Researcher: What is the target, and where does the nanobody sit on it? These are the starting sequences.

Target: MLSTVHPKLPSRNLKITKVFYLDKLKFQQFGDEYPDYLMLYRDNIEVHFFEFQDLSITDNYGMIYIRTNEIEKLYEEFKANGVPIHPNGPLSLKPWGMKEFSILDPDMNLLTFGENK

Starting nanobody: EVQLQASGGGLVQAGGSLRLSCAASRSLDDFYTMGWYRQAPGKQRELVASIWLNGATDYPDSVKGRFAISRDNAENTVYLQMNSLKPEDTAVYYCNTVDLGLDDFWGQGTQVTVSS

In silico complex, binder last:
Amino acid sequence: MLSTVHPKLPSRNLKITKVFYLDKLKFQQFGDEYPDYLMLYRDNIEVHFFEFQDLSITDNYGMIYIRTNEIEKLYEEFKANGVPIHPNGPLSLKPWGMKEFSILDPDMNLLTFGENK
Amino acid sequence: EVQLQASGGGLVQAGGSLRLSCAASRSLDDFYTMGWYRQAPGKQRELVASIWLNGATDYPDSVKGRFAISRDNAENTVYLQMNSLKPEDTAVYYCNTVDLGLDDFWGQGTQVTVSS
């Protein structure tokens, strides 16, 4: 039986990634500190980062989908914190019944947030 | 600190073209976005074009199809190609960047004047 899954995303600089996720997205760090690996959580979501200093941004297909039950509140929180909303992913109701928006992190990993409506 | 140097403004006839340049003092890979804003007398500064680190672009409807933003990583420079210019495009154009810490940096403006 499988139990859980946690995304692992590339980061060119874990210090920059940590500041962005803690200060702008209000994640928290947990576990021991490792020089090339970072583990963050918020609510029930756990996301990991591995160091990849030579990452080519145009080749980064890192993406995750996060469900929320308060998407409008989350959207306004991110905007109030100065997080740019991806121009191709503004908050909108999709034909499949999900309300969604997207952001990019410092390494252009795509985070899409969705709520079933 | 980031220094941005905007250039390429001038006087042009309606229907003409101009190309603006914005040279950055650091690698373009250090920025979320680079873009252009404009401010006409008595109006608020408005977005004209932005380009994201992943290549995505954003334009307001007023310039879509007429303006094109591009970047040259080797020269740390972003360009705004402005075609089919109208008198309504007359404004001071400002280059802007947002770094990976989400801090804004602004260049000096360059005047674009479109005569009828």

Modeller: It is a bleomycin resistance protein from Bacteroidota, possibly just one domain. The site includes helix residues I16, V19, F20, K24 and I57, strand residues L104, D105 and M108, and loop residues R12, V83, P84, H86, P87 and P106. Nanobody numbering is sequential. All structures and effects here come from computed predictions of the interface, not measurements.

Researcher: Each trial mutates the nanobody template, the best design so far. What does W52Y+G101Y+D103E do?

Modeller: Predicted affinity rises, making this the template. In CDR2, W52 lay against target P84, I85, H86, P87 and L104; tyrosine keeps the last two and hydrogen-bonds to the I85 backbone. In CDR3, G101 only grazed target K24, whereas Y101 covers the hydrophobic I16 and V19. Neither acid at 103 makes a lasting contact, and nanobody Y32 loses target P106. This trial alone cannot apportion the credit.

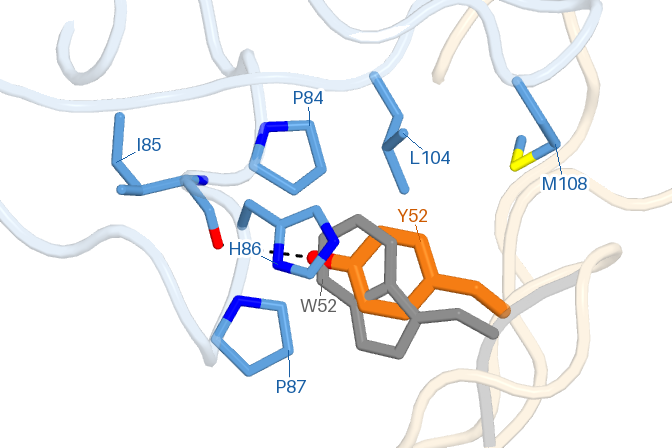
W52Y beside target P84 to P87, L104 and M108, with the old side chain gray, the new one orange and target residues blue. Dashes in these pictures mark polar contacts in a single prediction; the text goes by what most predictions agree on, which may be fewer bonds.

Researcher: And Y52F?

Modeller: It is a better predicted binder and becomes the template. Removing the hydroxyl costs the hydrogen bond to target I85, but the ring keeps P87 and L104 and reaches P84. This nonpolar patch seems to suit a plain aromatic ring.

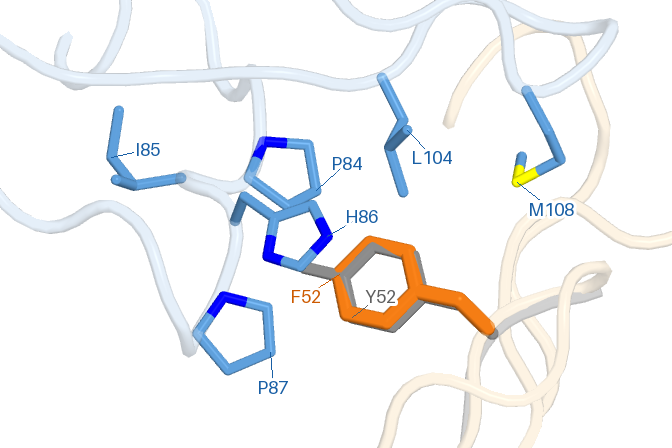
Y52F with target P84 to P87, L104 and M108.

Researcher: What about D29R+N54Q+L100S?

Modeller: It comes out far behind in the prediction. In CDR1, R29 keeps the backbone hydrogen bond to target R12 and adds one to the L55 backbone, but brings positive charge near R12. Q54 adds target L104 to the M108 contact of N54. S100 retains target P106 but loses I16, as does nanobody Y101. Repulsion and lost hydrophobic packing may both contribute.

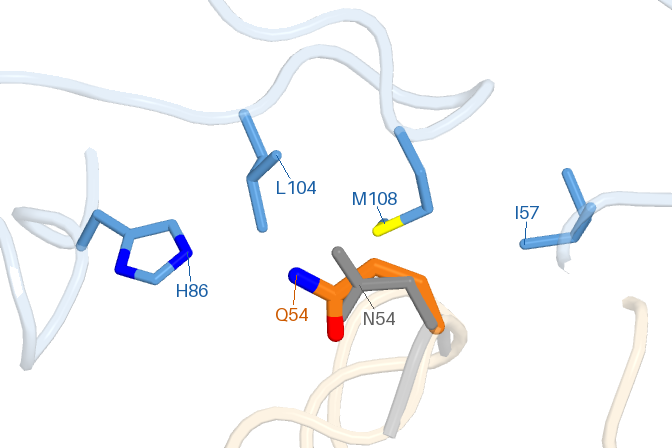
N54Q with target I57, H86, L104 and M108.

Researcher: How does Y32W fare?

Modeller: Predicted affinity falls sharply. Y32, in CDR1, rests against target P84, L104 and M108 and hydrogen-bonds to the L104 backbone. With tryptophan there is no reliable pose to inspect, though the larger ring may be unable to reproduce that fit.

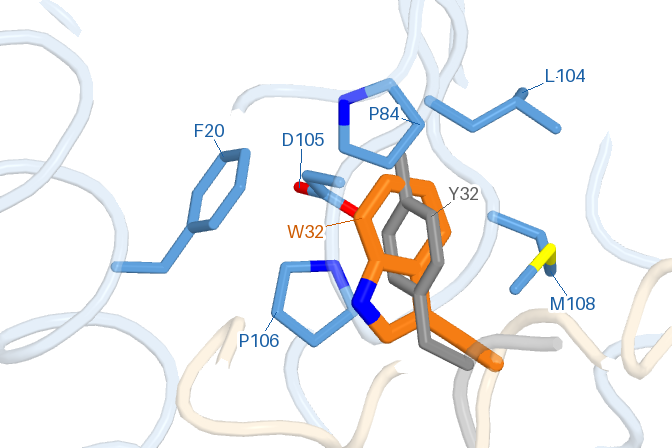
Y32W with target F20, P84, L104 to P106 and M108.

Researcher: And L102G, in CDR3?

Modeller: The predicted effect is strongly negative. L102 nestles among target F20, K24, V83 and P84, and the glycine variant cannot be placed with confidence. Removing the side chain presumably empties a hydrophobic spot and loosens the loop.

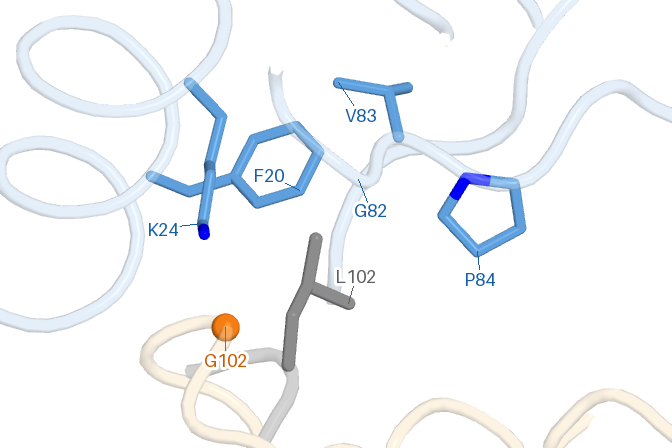
L102G with target F20, K24 and G82 to P84.

Researcher: What does Y101G show?

Modeller: It is a poorer predicted binder. Contact with target I16 and V19 gives way to a faint brush with K24. This reverses one of the earlier mutations in isolation, supporting the value of covering that helix surface.

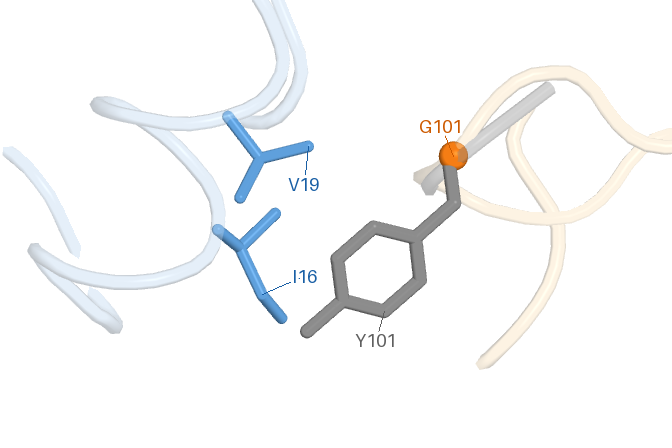
Y101G with target I16 and V19.

Researcher: What happens with D29Y?

Modeller: It is expected to reduce affinity. The backbone hydrogen bond to target R12 survives, so the contacts don't explain the loss. Aspartate's negative charge may be useful near that arginine.

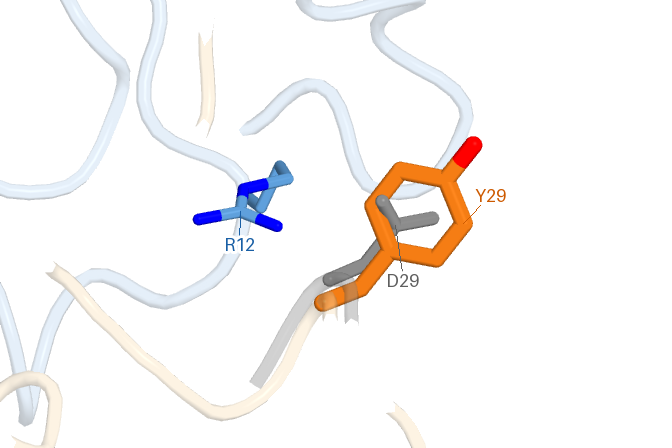
D29Y with target R12.

Researcher: And L102D?

Modeller: It comes out far behind in the prediction, with no dependable pose. Aspartate could in principle pair with target K24, but leucine's other neighbours, F20, V83 and P84, are nonpolar and probably accommodate a charge badly.

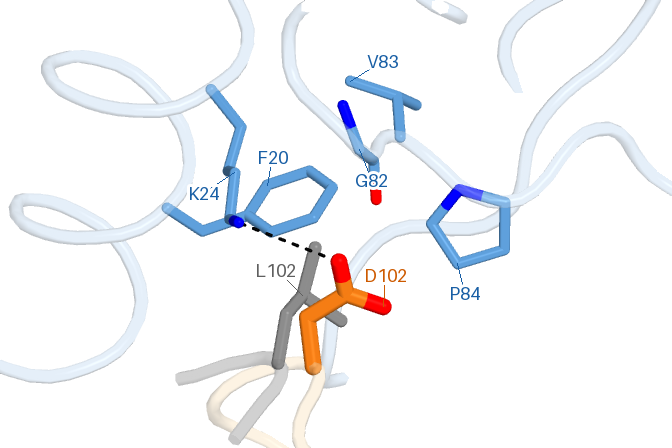
L102D with target F20, K24 and G82 to P84.

Researcher: What about Y32S?

Modeller: Predicted affinity falls steeply, and the binding pose is uncertain. Serine has a hydroxyl too, but is probably too short to reach the target L104 backbone, and it has no ring to lay against P84 and M108.

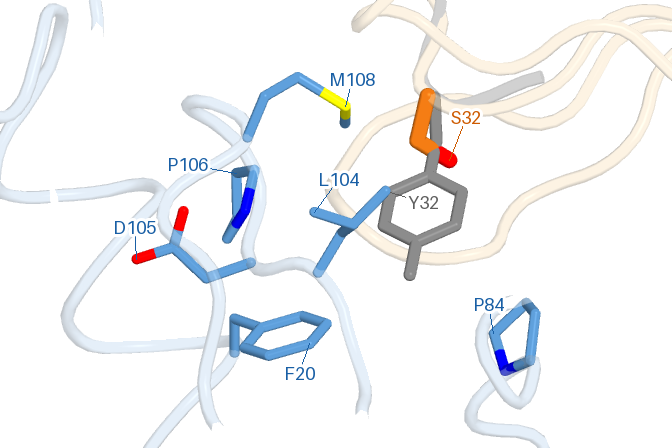
Y32S laid onto the template's pose, with target F20, P84, L104 to P106 and M108.

Researcher: How about A56I, in CDR2?

Modeller: It is expected to enhance affinity and becomes the template. Alanine hardly reached target H86 and P87, while isoleucine sits against both. The longer hydrophobic side chain apparently closes a gap beside their rings.

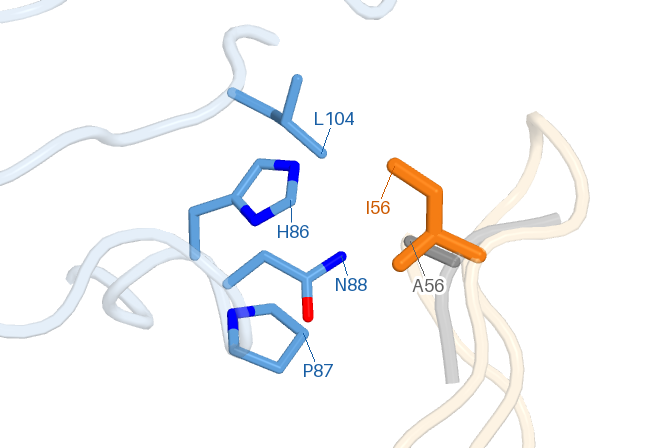
A56I with target H86, P87, N88 and L104.

Researcher: What does F52M+L53P+L100I do?

Modeller: It is a much poorer predicted binder, without a trustworthy pose. In the template, F52 meets target P87 and L104, L53 meets I57 and M108, and L100 meets I16 and P106. Losing a ring, constraining CDR2 with proline or moving a side-chain branch could each disturb the fit, and their effects cannot be separated.

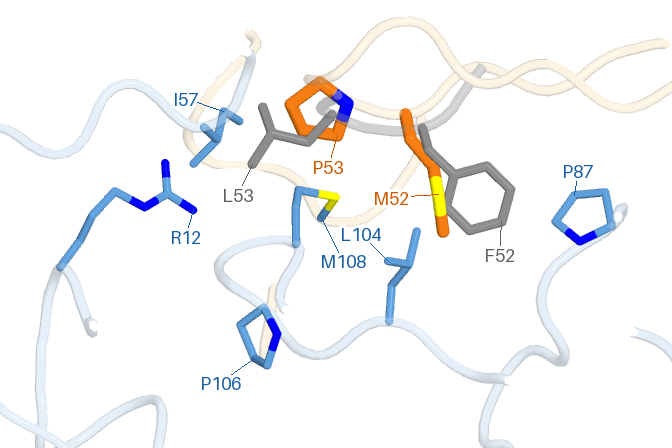
L53P and F52M with target R12, I57, P87, L104, P106 and M108.

Researcher: And F52Y+D58T+L102Y?

Modeller: The predicted effect is heavily negative. Y52 keeps target P87 but loses L104, while T58 touches P87 as D58 did. Y102 retains target F20, K24 and P84 but loses V83, and nanobody I56 comes away from H86 and P87. The bulkier residues may shift the loops, though no single mutation can be blamed.

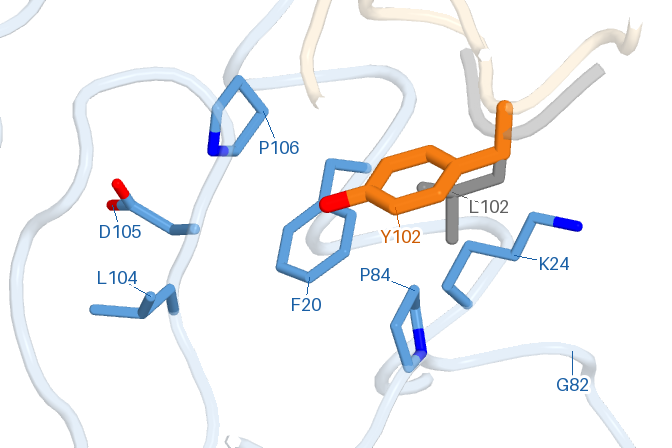
L102Y with target F20, K24, G82, P84 and L104 to P106.

Researcher: What about the nanobody's T57L?

Modeller: Predicted affinity is about the same, so the template stands. Either residue only skims target P87, leaving extra hydrophobic bulk little to meet.

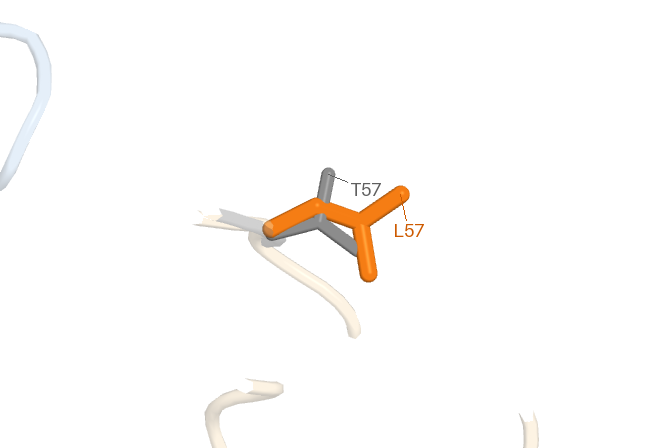
T57L, with no target residue near enough to draw.

Researcher: And I56L?

Modeller: It comes out roughly level in the prediction, and isoleucine stays. Leucine makes the same contacts with target H86 and P87, suggesting that size and hydrophobicity matter more here than branching.

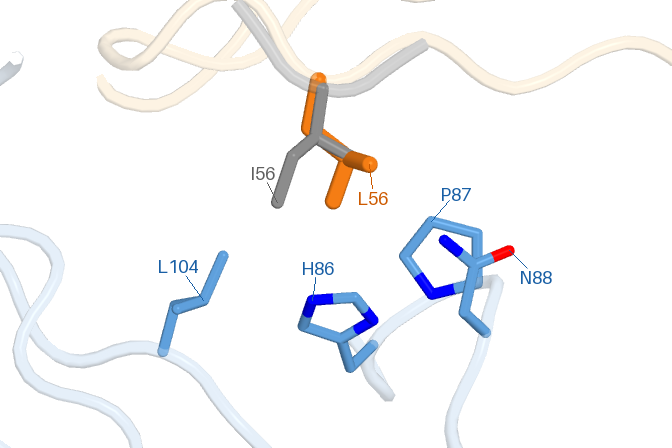
I56L with target H86, P87, N88 and L104.

Researcher: How does L102G fare on the template carrying I56?

Modeller: Predicted affinity again falls sharply. This time there is a pose, in which a backbone hydrogen bond to target K24 replaces leucine's packing on F20, K24, V83 and P84. That bond appears to be a poor substitute for the side chain.

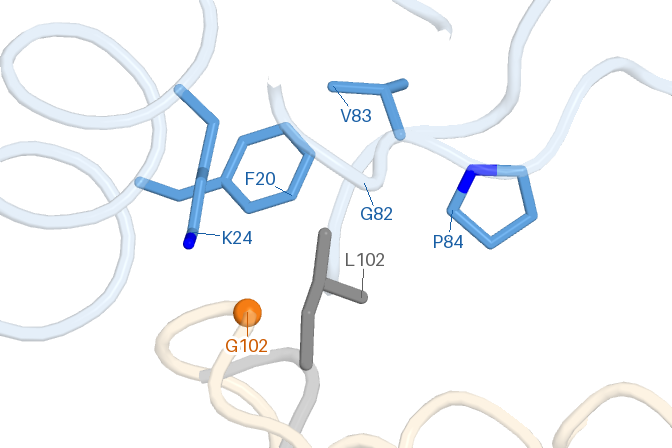
L102G with target F20, K24 and G82 to P84.

Researcher: What happens with Y32D?

Modeller: It is expected to reduce affinity greatly, and no convincing pose emerges. Aspartate would put a short, charged group among the nonpolar target residues P84, L104 and M108. Together with tryptophan and serine, this suggests that the spot needs tyrosine's particular shape, and perhaps its hydrogen bond.

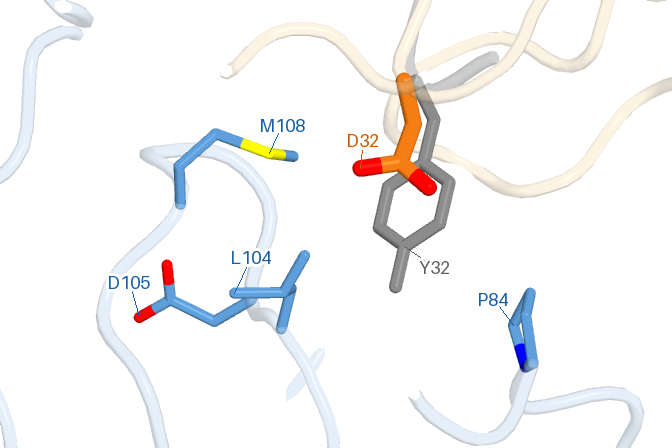
Y32D laid onto the template's pose, with target P84, L104, D105 and M108.

Researcher: And Y101L?

Modeller: The predicted effect is about neutral, so tyrosine stays. Leucine keeps target I16 and V19 and adds F20 without a clear gain. Given the loss with glycine, this position seems to need hydrophobic bulk, aromatic or otherwise.

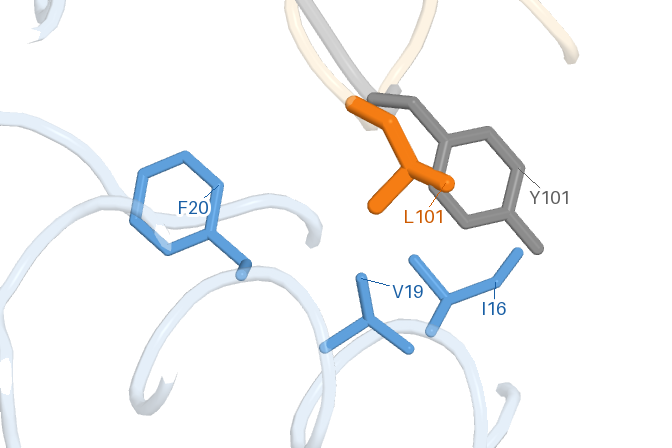
Y101L with target I16, V19 and F20.

Researcher: What about the nanobody's T57I?

Modeller: Predicted affinity is essentially unchanged, and threonine stays. Like threonine and leucine, isoleucine scarcely reaches target P87, so the position appears peripheral.

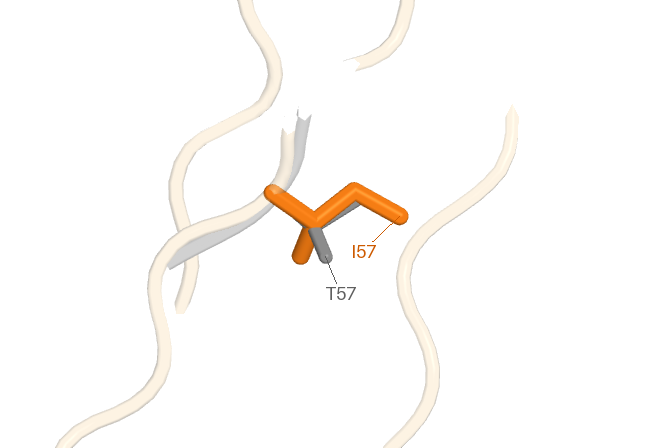
T57I, with no target residue near enough to draw.

Researcher: Which design is best overall?

Modeller: The template carrying W52F+A56I+G101Y+D103E relative to the start. It is a far better predicted binder, with a confidently modelled interface, though D103E is never tested alone.

Final nanobody: EVQLQASGGGLVQAGGSLRLSCAASRSLDDFYTMGWYRQAPGKQRELVASIFLNGITDYPDSVKGRFAISRDNAENTVYLQMNSLKPEDTAVYYCNTVDLYLEDFWGQGTQVTVSS

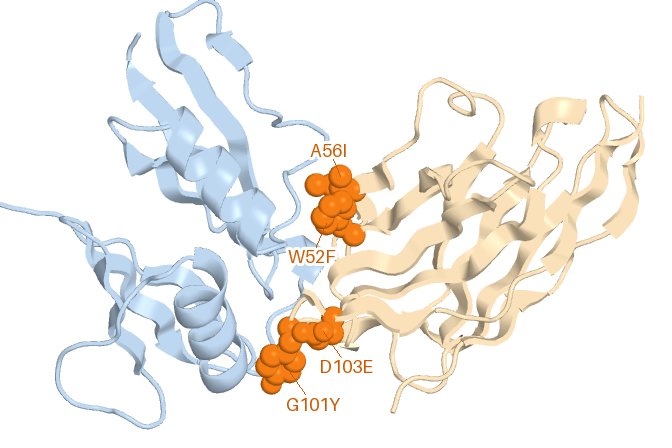
The final complex, with the target pale blue, the nanobody pale orange and side chains differing from the start as orange spheres.

Researcher: So what does this target want from a binder?

Modeller: The predictions favor well-fitted hydrophobic contacts around two nanobody anchors: Y32, on target P84, L104 and M108 with a hydrogen bond to the L104 backbone, and L102, among target F20, K24, V83 and P84. They also favor phenylalanine over tyrosine at 52, isoleucine or leucine at 56 against target H86 and P87, and tyrosine or leucine at 101 over target I16 and V19. Aspartate beats tyrosine at 29, near target R12. Nanobody L53 and L100 look worth keeping, though they change only in combinations, while extra bulk at 57 offers nothing apparent. Above all, the predictions argue against small or acidic residues at either anchor, tryptophan at 32 and glycine at 101.